User: The target is a GIY-YIG nuclease family protein from an unclassified Mesorhizobium: MRFYEYVYFIKPVGMDGPVKIGCTIDVQKRLRELEKSSPMQLEVAAFVRGGLGLERKLHAYFQASHSHGEWFHRSIALAHLIEKLRNGVAISDAIDLSGVKILRSGVLAASVRELRPDLFEVA

The starting binder is a nanobody: QVQLQESGGGLVQAGGSLRLSCAASGGTLSDYDMGWFRQAPGKEREFVAASLWILRRTYYADSVRGRFTISRDNAKNTVYLEMNSLKPEDTAVYYCAAGRQFLPGNPPADEVDFWGQGTQVTVSS

Structure prediction before any mutation:
């Protein structure tokens, strides 16, 4: 059995967001883990092969719509990416990350926001 | 550990229909992505159809879209390929495939963890 790393997009069932963008070797197991601590049922919206480098670039790319932790508000760009990935478009064709810069220290430039429970509701 | 056994192949006239079955033993298919690949003589094995359980979606090669349907019966631990409007070009050995996490779209064969032995489908003109 082979082990690959995957970047996943997980969201509440029946809603377009917020979307968690994370990395794992087992998407099925990760979904179950997240559901144990979630008040809502969750589903995998998309996933692709990729590791922490890809995850970090995606976090930086979508920083303007960041909510908290690894959760992001739905944006038109994020929704379009998810739909392309669901249709089998390769990540390199689905989004151009060549201009994304990651801070060397591993600290991402993120919006400082207080956690708000209403951010898990679709507008 | 999962063992896959295909059945339902045979000879059929062009325009006809056939249903392939793939029974699993030694494991439960409800935790796997399932698919069908085929291999014509002298050609590489090619993707036909997949049912990805975690995304709850099915995918088809362009050459079969609209004619073939993949489905599952978890109670029987079986996956099916219903083939309609068959063409001579569909002649091949059809292989059932299982994996833990097929990529969306046309998964490459290297994502397959378990293969069946294959069943011959021959479409006469």
């Amino acid at each position: 059995m082979r082990f690959y790393e995957y970047v996943y997009f997980i969201k509440p069932v029946g809603m377009d967001g917020p979307v968690k963008i994370g990395c794992t070797i087992d998407v099925q197991k990760r979904l179950r883990e997240l559901e144990k601590s979630s008040p809502m049922q969750l589903e995998v919206a998309a996933f692709v092969r990729g590791g922490l480098g890809l995850e970090r670039k995606l976090h930086a790319y979508f920083q303007a719509s960041h909510s908290h932790g690894e959760w992001f508000h739905r944006s038109i760009a994020l929704a379009h990416l998810i739909e392309k990935l669901r249709n089998g478009v390769a990540i390199s064709d689905a989004i151009d990350l060549s201009g994304v810069k990651i801070l060397r220290s591993g600290v991402l430039a993120a919006s400082v926001r207080e956690l708000r429970p209403d951010l898990f509701e679709v507008a | 550990q999962v063992q896959l056994q295909e059945s339902g192949g045979g000879l059929v006239q062009a325009g006809g229909s056939l249903r392939l079955s793939c029974a699993a033993s030694g494991g439960t298919l409800s935790d796997y992505d399932m698919g069908w690949f085929r291999q014509a003589p002298g050609k590489e094995r090619e993707f036909v159809a997949a049912s990805l359980w975690i995304l709850r979606r099915t995918y088809y090669a362009d050459s079969v879209r609209g004619r073939f349907t993949i489905s599952r019966d978890n109670a029987k631990n079986t996956v099916y390929l219903e083939m309609n409007s068959l063409k001579p070009e569909d002649t091949a050995v059809y292989y059932c495939a299982a994996g833990r996490q097929f990529l969306p779209g046309n998964p490459p064969a290297d994502e397959v963890d378990f293969w069946g032995q294959g069943t011959q489908v021959t479409v006469s003109s």

Where does it sit?

Model: All structures and binding outcomes here are computational predictions, not measurements. Numbering runs sequentially along each chain, without an antibody scheme. The binder's CDR2 loop covers target Gln28, Val44, Phe47 and Arg86, while CDR3 meets target Tyr6, Ile25 to Val27, and the strand from Phe47 to Arg49.

User: Is binding preserved with arginine in place of the binder's Phe102?

Model: No, predicted binding is reduced. Either CDR3 residue only grazes target Phe47, so the cost may be indirect: binder Asp110 loses its salt bridge to target Arg49. The starting sequence remains the parent, the best design so far.

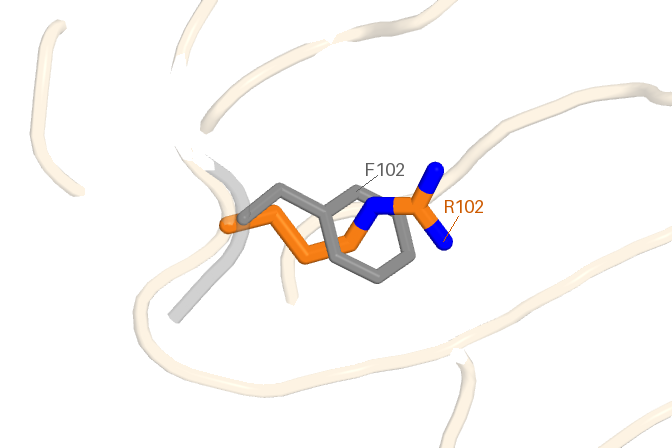
Arginine in place of Phe102, with the old side chain gray and the new orange; target residues, otherwise blue, are too distant to appear. In every panel, a dashed line is a polar contact in that particular model; a bond that most other predictions lack is treated as absent in the text.

User: Determine whether binding rises with isoleucine in place of Trp53 and aspartate in place of Leu103.

Model: Yes, it is predicted to rise. In CDR3, Asp103 gives up leucine's packing against target Tyr6 and Phe47 but hydrogen-bonds to the backbone of target Arg49, whose positive charge may also suit it. In CDR2, Ile53 touches target Gln28 less than tryptophan does. Either replacement could be responsible, and both enter the parent.

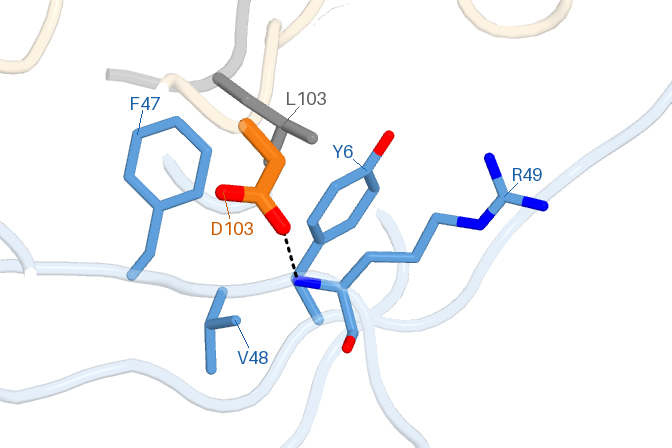
Aspartate in place of Leu103, with target Tyr6, Phe47, Val48 and Arg49.

User: With asparagine in place of Gln101, aspartate in place of Asn106 and glutamate in place of Asp110, is the binder a weaker or stronger partner?

Model: Much weaker, the prediction suggests. Within CDR3, Asn101 loses glutamine's hydrogen bonds to target Tyr6, Ile25 and Val27, and Glu110 lets go of target Tyr4 and Arg49. Position 106 makes no lasting contact either way. The individual costs are unresolved.

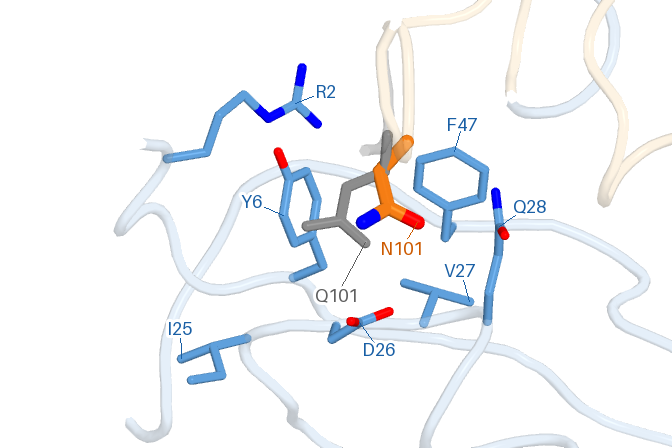
Asparagine in place of Gln101, with target Tyr6 and Ile25 to Gln28.

User: Characterise the effect of isoleucine in place of Leu52.

Model: Favourable: modelled binding improves. Leucine at this CDR2 position has no stable target contact, whereas isoleucine rests against target Phe47. Branching nearer the backbone probably brings its nonpolar surface up to the ring. This design becomes the parent.

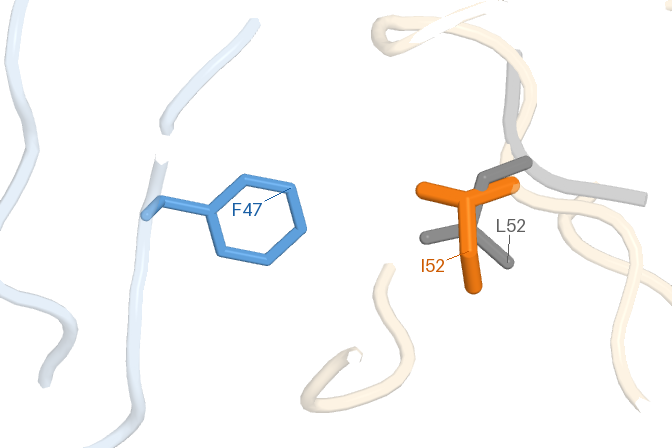
Isoleucine in place of Leu52, with target Phe47.

User: Would I regret ordering valine in place of Ile54, asparagine in place of Gln101 and alanine in place of Gly105?

Model: Probably; predicted binding gets far worse. The smaller Val54 in CDR2 loses target Val27, while Ala105 in CDR3 meets target Ala90. Asn101 keeps the hydrogen bonds to the backbone of target Ile25 and Val27 but loses the one to Tyr6. No single replacement can be blamed.

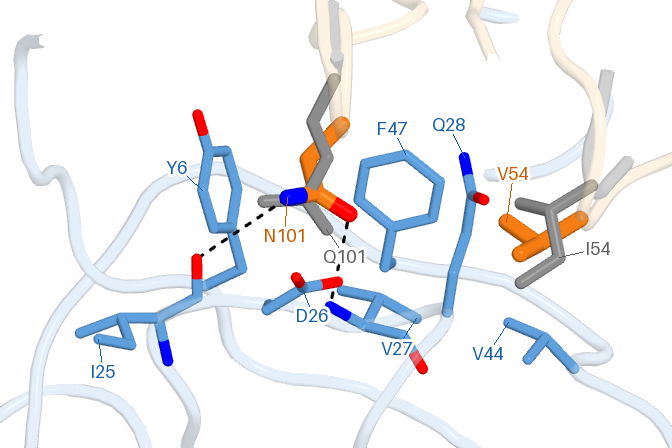
Asparagine in place of Gln101 and valine in place of Ile54, with target Tyr6, Val27, Val44 and Phe47.

User: Does affinity drop with just asparagine in place of Gln101 and alanine in place of Gly105?

Model: Yes, computed affinity drops sharply, even with Ile54 retained. Ala105 again meets target Ala90, and Asn101 bonds to target Tyr6 and Val27 but misses Ile25. Asparagine is one carbon shorter than glutamine and seems unable to support all three bonds at once, though alanine may contribute to the loss.

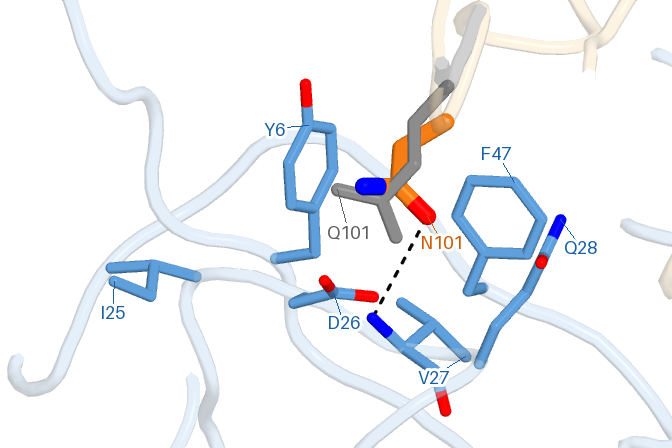
Asparagine in place of Gln101, with target Tyr6, Ile25 and Val27.

User: Is binding preserved with alanine in place of Gly105 and glutamate in place of Asp110?

Model: No, it is predicted to be greatly reduced. Glu110 keeps a backbone hydrogen bond to target Tyr4 but loses aspartate's side-chain hold on that residue and the salt bridge to target Arg49. Ala105 lies against target Ala90, whereas glycine only brushes Gly88.

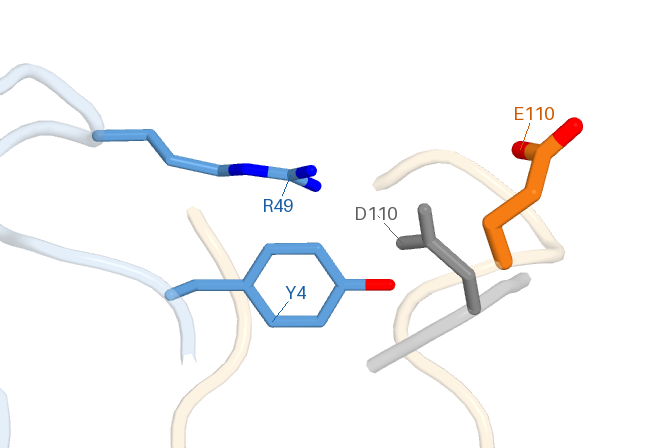
Glutamate in place of Asp110, with target Tyr4 and Arg49.

User: Determine whether binding rises with glycine in place of Phe102.

Model: No, modelled binding falls steeply. Contacts explain little: both residues only skim target Phe47, although binder Asp103 stops packing against target Arg49. Since arginine also hurts, phenylalanine may support the shape of CDR3, which flexible glycine would do especially poorly.

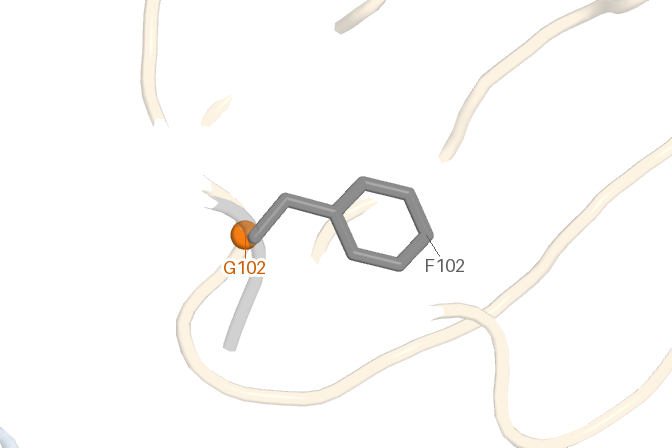
Glycine in place of Phe102, with no target residue near enough to draw.

User: Does serine in place of Ile52 make a weaker or stronger partner?

Model: Weaker, by prediction. Small, polar serine loses the contact with target Phe47, and binder Gln101 shifts its packing from target Asp26 and Val27 to that ring. This supports the idea that position 52 helps by reaching Phe47.

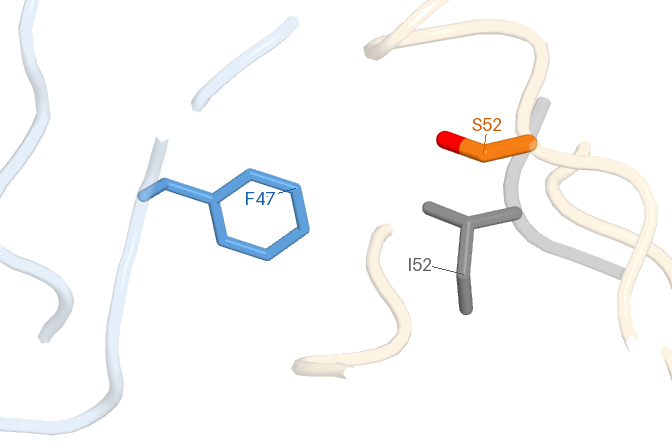
Serine in place of Ile52, with target Phe47.

User: Characterise the effect of glutamate in place of Tyr59, asparagine in place of Gln101 and aspartate in place of Glu111.

Model: Very unfavourable: predicted binding suffers badly. In the parent, Tyr59 of CDR2 lies along target Arg86 to Gly88, Gln101 bonds to the target backbone, and Glu111 of CDR3 engages target Tyr4, Tyr6 and Arg49. This design cannot be placed reliably, so its contacts are unknown.

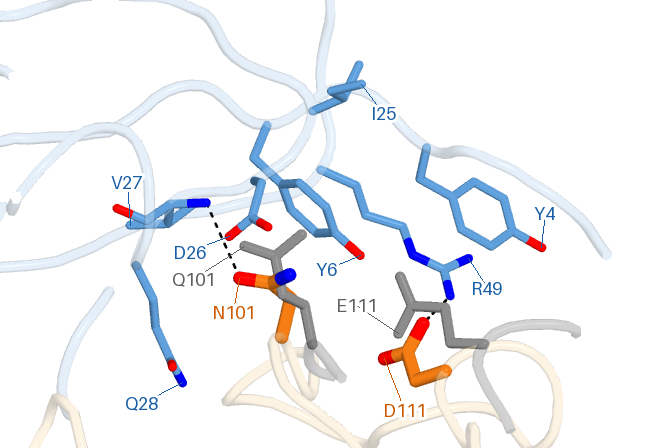
Asparagine in place of Gln101 and aspartate in place of Glu111, with target Tyr4, Tyr6, Val27 and Arg49.

User: Would I regret ordering threonine in place of Asp110 and alanine in place of Glu111?

Model: Probably; binding is expected to get much worse. Removing both negative charges removes their salt bridges to target Arg49. Thr110 still hydrogen-bonds to target Tyr4, but Ala111 loses target Tyr6. Binder Asp103 picks up bonds to target Tyr6 and Arg49, apparently too little to compensate.

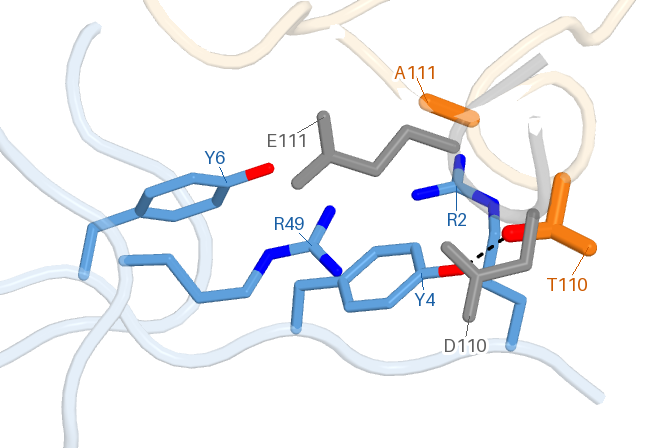
Threonine in place of Asp110 and alanine in place of Glu111, with target Tyr4, Tyr6 and Arg49.

User: Does glutamate in place of Asp110, alone, reduce affinity?

Model: Yes, it reduces predicted affinity. The charge is unchanged, yet the salt bridge to target Arg49 and the side-chain hydrogen bond to target Tyr4 disappear, suggesting that length matters. The drop is smaller than when Ala105 accompanies it, so alanine probably carries its own cost.

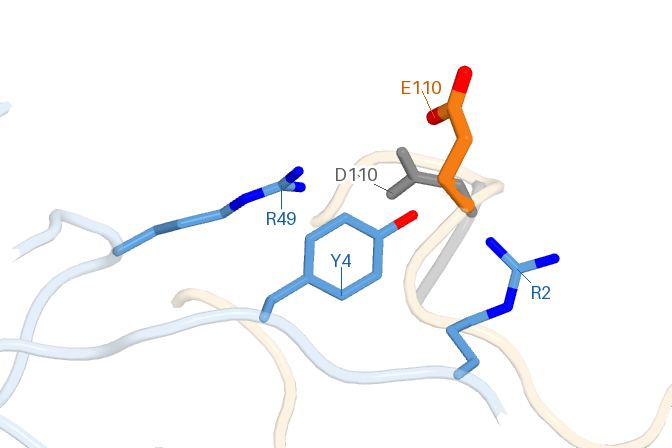
Glutamate in place of Asp110, with target Arg2, Tyr4 and Arg49.

User: Is binding preserved with phenylalanine in place of Tyr59 and lysine in place of Asp110?

Model: No, computed binding is much reduced. Phe59 keeps the ring packing but lacks the hydroxyl that bonds to the backbone of target Arg86. Lys110 forfeits the salt bridge to target Arg49 and brings a positive charge near target Arg2. Both could contribute.

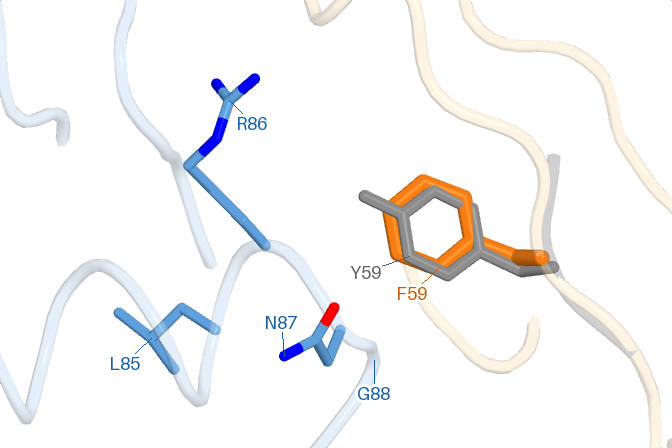
Phenylalanine in place of Tyr59, with target Leu85 to Gly88.

User: Determine whether binding rises with leucine in place of Ile52 and serine in place of Gly105.

Model: No, it is predicted to fall. Returning to leucine loses target Phe47, while Ser105 settles against target Gly88 and Ala90, and binder Tyr59 loses some packing. Leucine already fares worse than isoleucine, so serine's own effect is unclear.

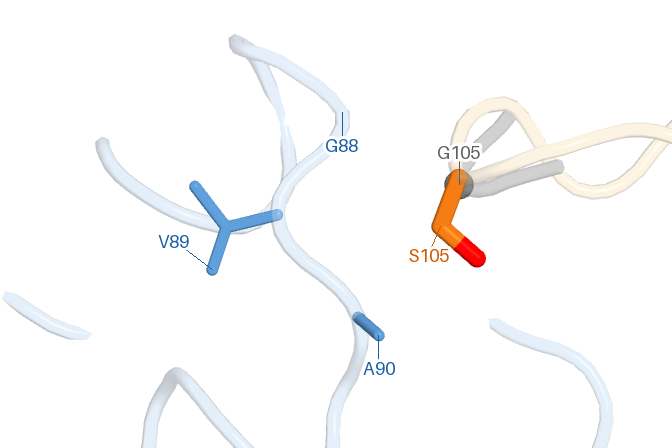
Serine in place of Gly105, with target Gly88, Val89 and Ala90.

User: With glutamate in place of Ile54 and methionine in place of Asp110, is the binder weaker or stronger?

Model: Far weaker, according to the prediction, and no dependable binding arrangement emerges. Glutamate would put a charge where isoleucine meets nonpolar target Val27, Val44 and Phe47, and methionine cannot form aspartate's salt bridge. Either is a plausible cause.

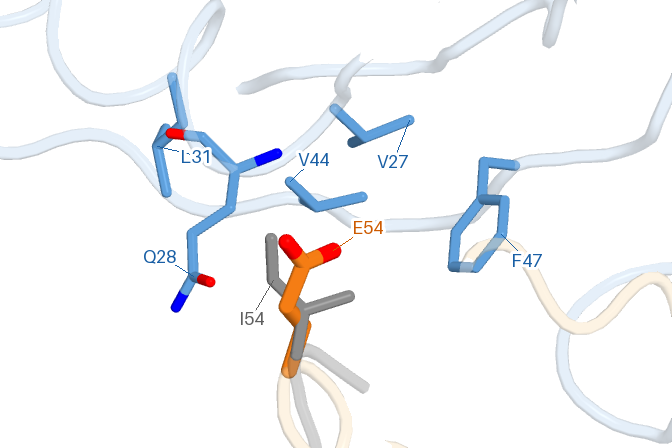
Glutamate in place of Ile54, overlaid on the parent's pose, with target Val27, Val44 and Phe47.

User: Characterise the effect of lysine in place of Phe102, tyrosine in place of Asp110 and proline in place of Val112.

Model: Strongly unfavourable: modelled binding suffers, and the complex is too uncertain to read contacts from. Positions 102 and 110 are already sensitive to single replacements. Val112 has no persistent target contact, though proline could distort CDR3.

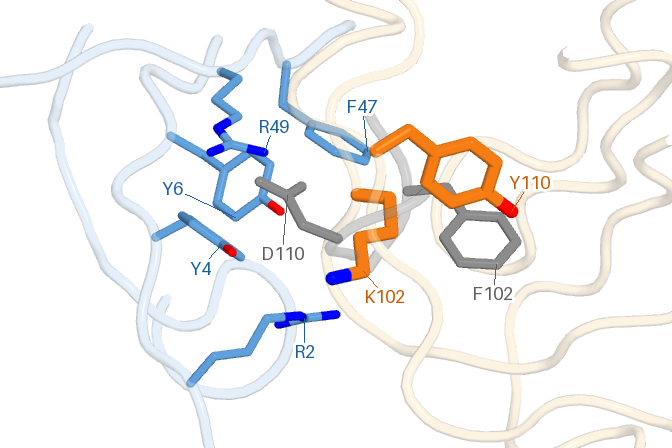
Tyrosine in place of Asp110 and lysine in place of Phe102, overlaid on the parent's pose, with target Tyr4, Phe47 and Arg49.

User: Would I regret ordering valine in place of Ile54, lysine in place of Arg57 and serine in place of Pro108?

Model: No, predicted binding improves. Val54 keeps target Gln28, Val44 and Phe47 but loses Val27. Lys57 in CDR2 stays beside the like-charged target Arg86, without arginine's hydrogen bonds to it and Asn87. Position 108 in CDR3 only brushes target Arg49 either way, and binder Glu111 loses its salt bridge there. These contacts do not explain the gain, and all three replacements carry forward together.

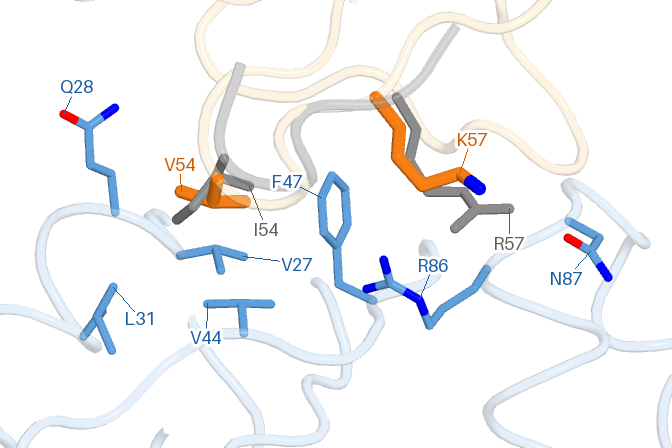
Valine in place of Ile54 and lysine in place of Arg57, with target Val44, Phe47, Arg86 and Asn87.

User: Does leucine in place of Pro104 reduce affinity?

Model: Yes, it reduces expected affinity. Both CDR3 residues rest on target Phe47, but with leucine, binder Gln101 loses its bond to target Ile25 and binder Asp103 its packing against target Val48, although Glu111 regains its salt bridge. Proline's rigidity may keep its neighbours aligned. The parent stands.

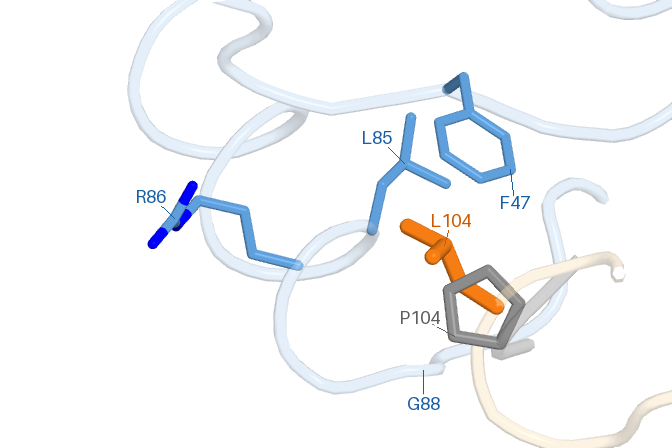
Leucine in place of Pro104, with target Phe47, Leu85, Arg86 and Gly88.

User: Which design is best overall?

Model: The one carrying Ile52, Ile53, Val54, Lys57, Asp103 and Ser108, which has a confidently modelled interface and is predicted to bind far better than the start: QVQLQESGGGLVQAGGSLRLSCAASGGTLSDYDMGWFRQAPGKEREFVAASIIVLRKTYYADSVRGRFTISRDNAKNTVYLEMNSLKPEDTAVYYCAAGRQFDPGNPSADEVDFWGQGTQVTVSS

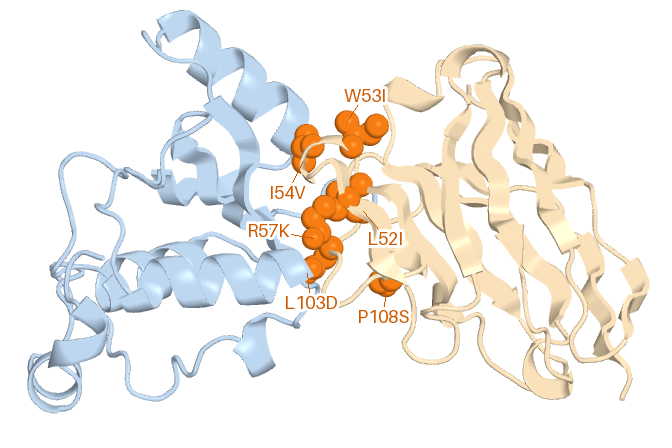
The final complex, with the target pale blue, the binder pale orange and side chains that differ from the start as orange spheres.

User: What does this target want from a binder?

Model: The predictions favour nonpolar side chains around target Val44 and Phe47, supplied by binder Ile52, Val54, Leu55 and Pro104. Shape counts too, since isoleucine outperforms leucine at 52.

Around that patch, they favour polar groups with a particular reach. Binder Asp110 meets target Tyr4 and Arg49, where even glutamate does worse. Gln101 bonds to the backbone of target Ile25 and Val27, Asp103 to that of target Arg49, Tyr59 to that of target Arg86, and Glu111 to target Tyr6, though the evidence for these four comes from combined replacements.

They also favour keeping binder Phe102 and probably Gly105, despite scant target contact. Avoid lengthening Asp110 or putting leucine at 104 and, less certainly, shortening Gln101, removing the negative charges at 110 and 111, or placing a charge at 54.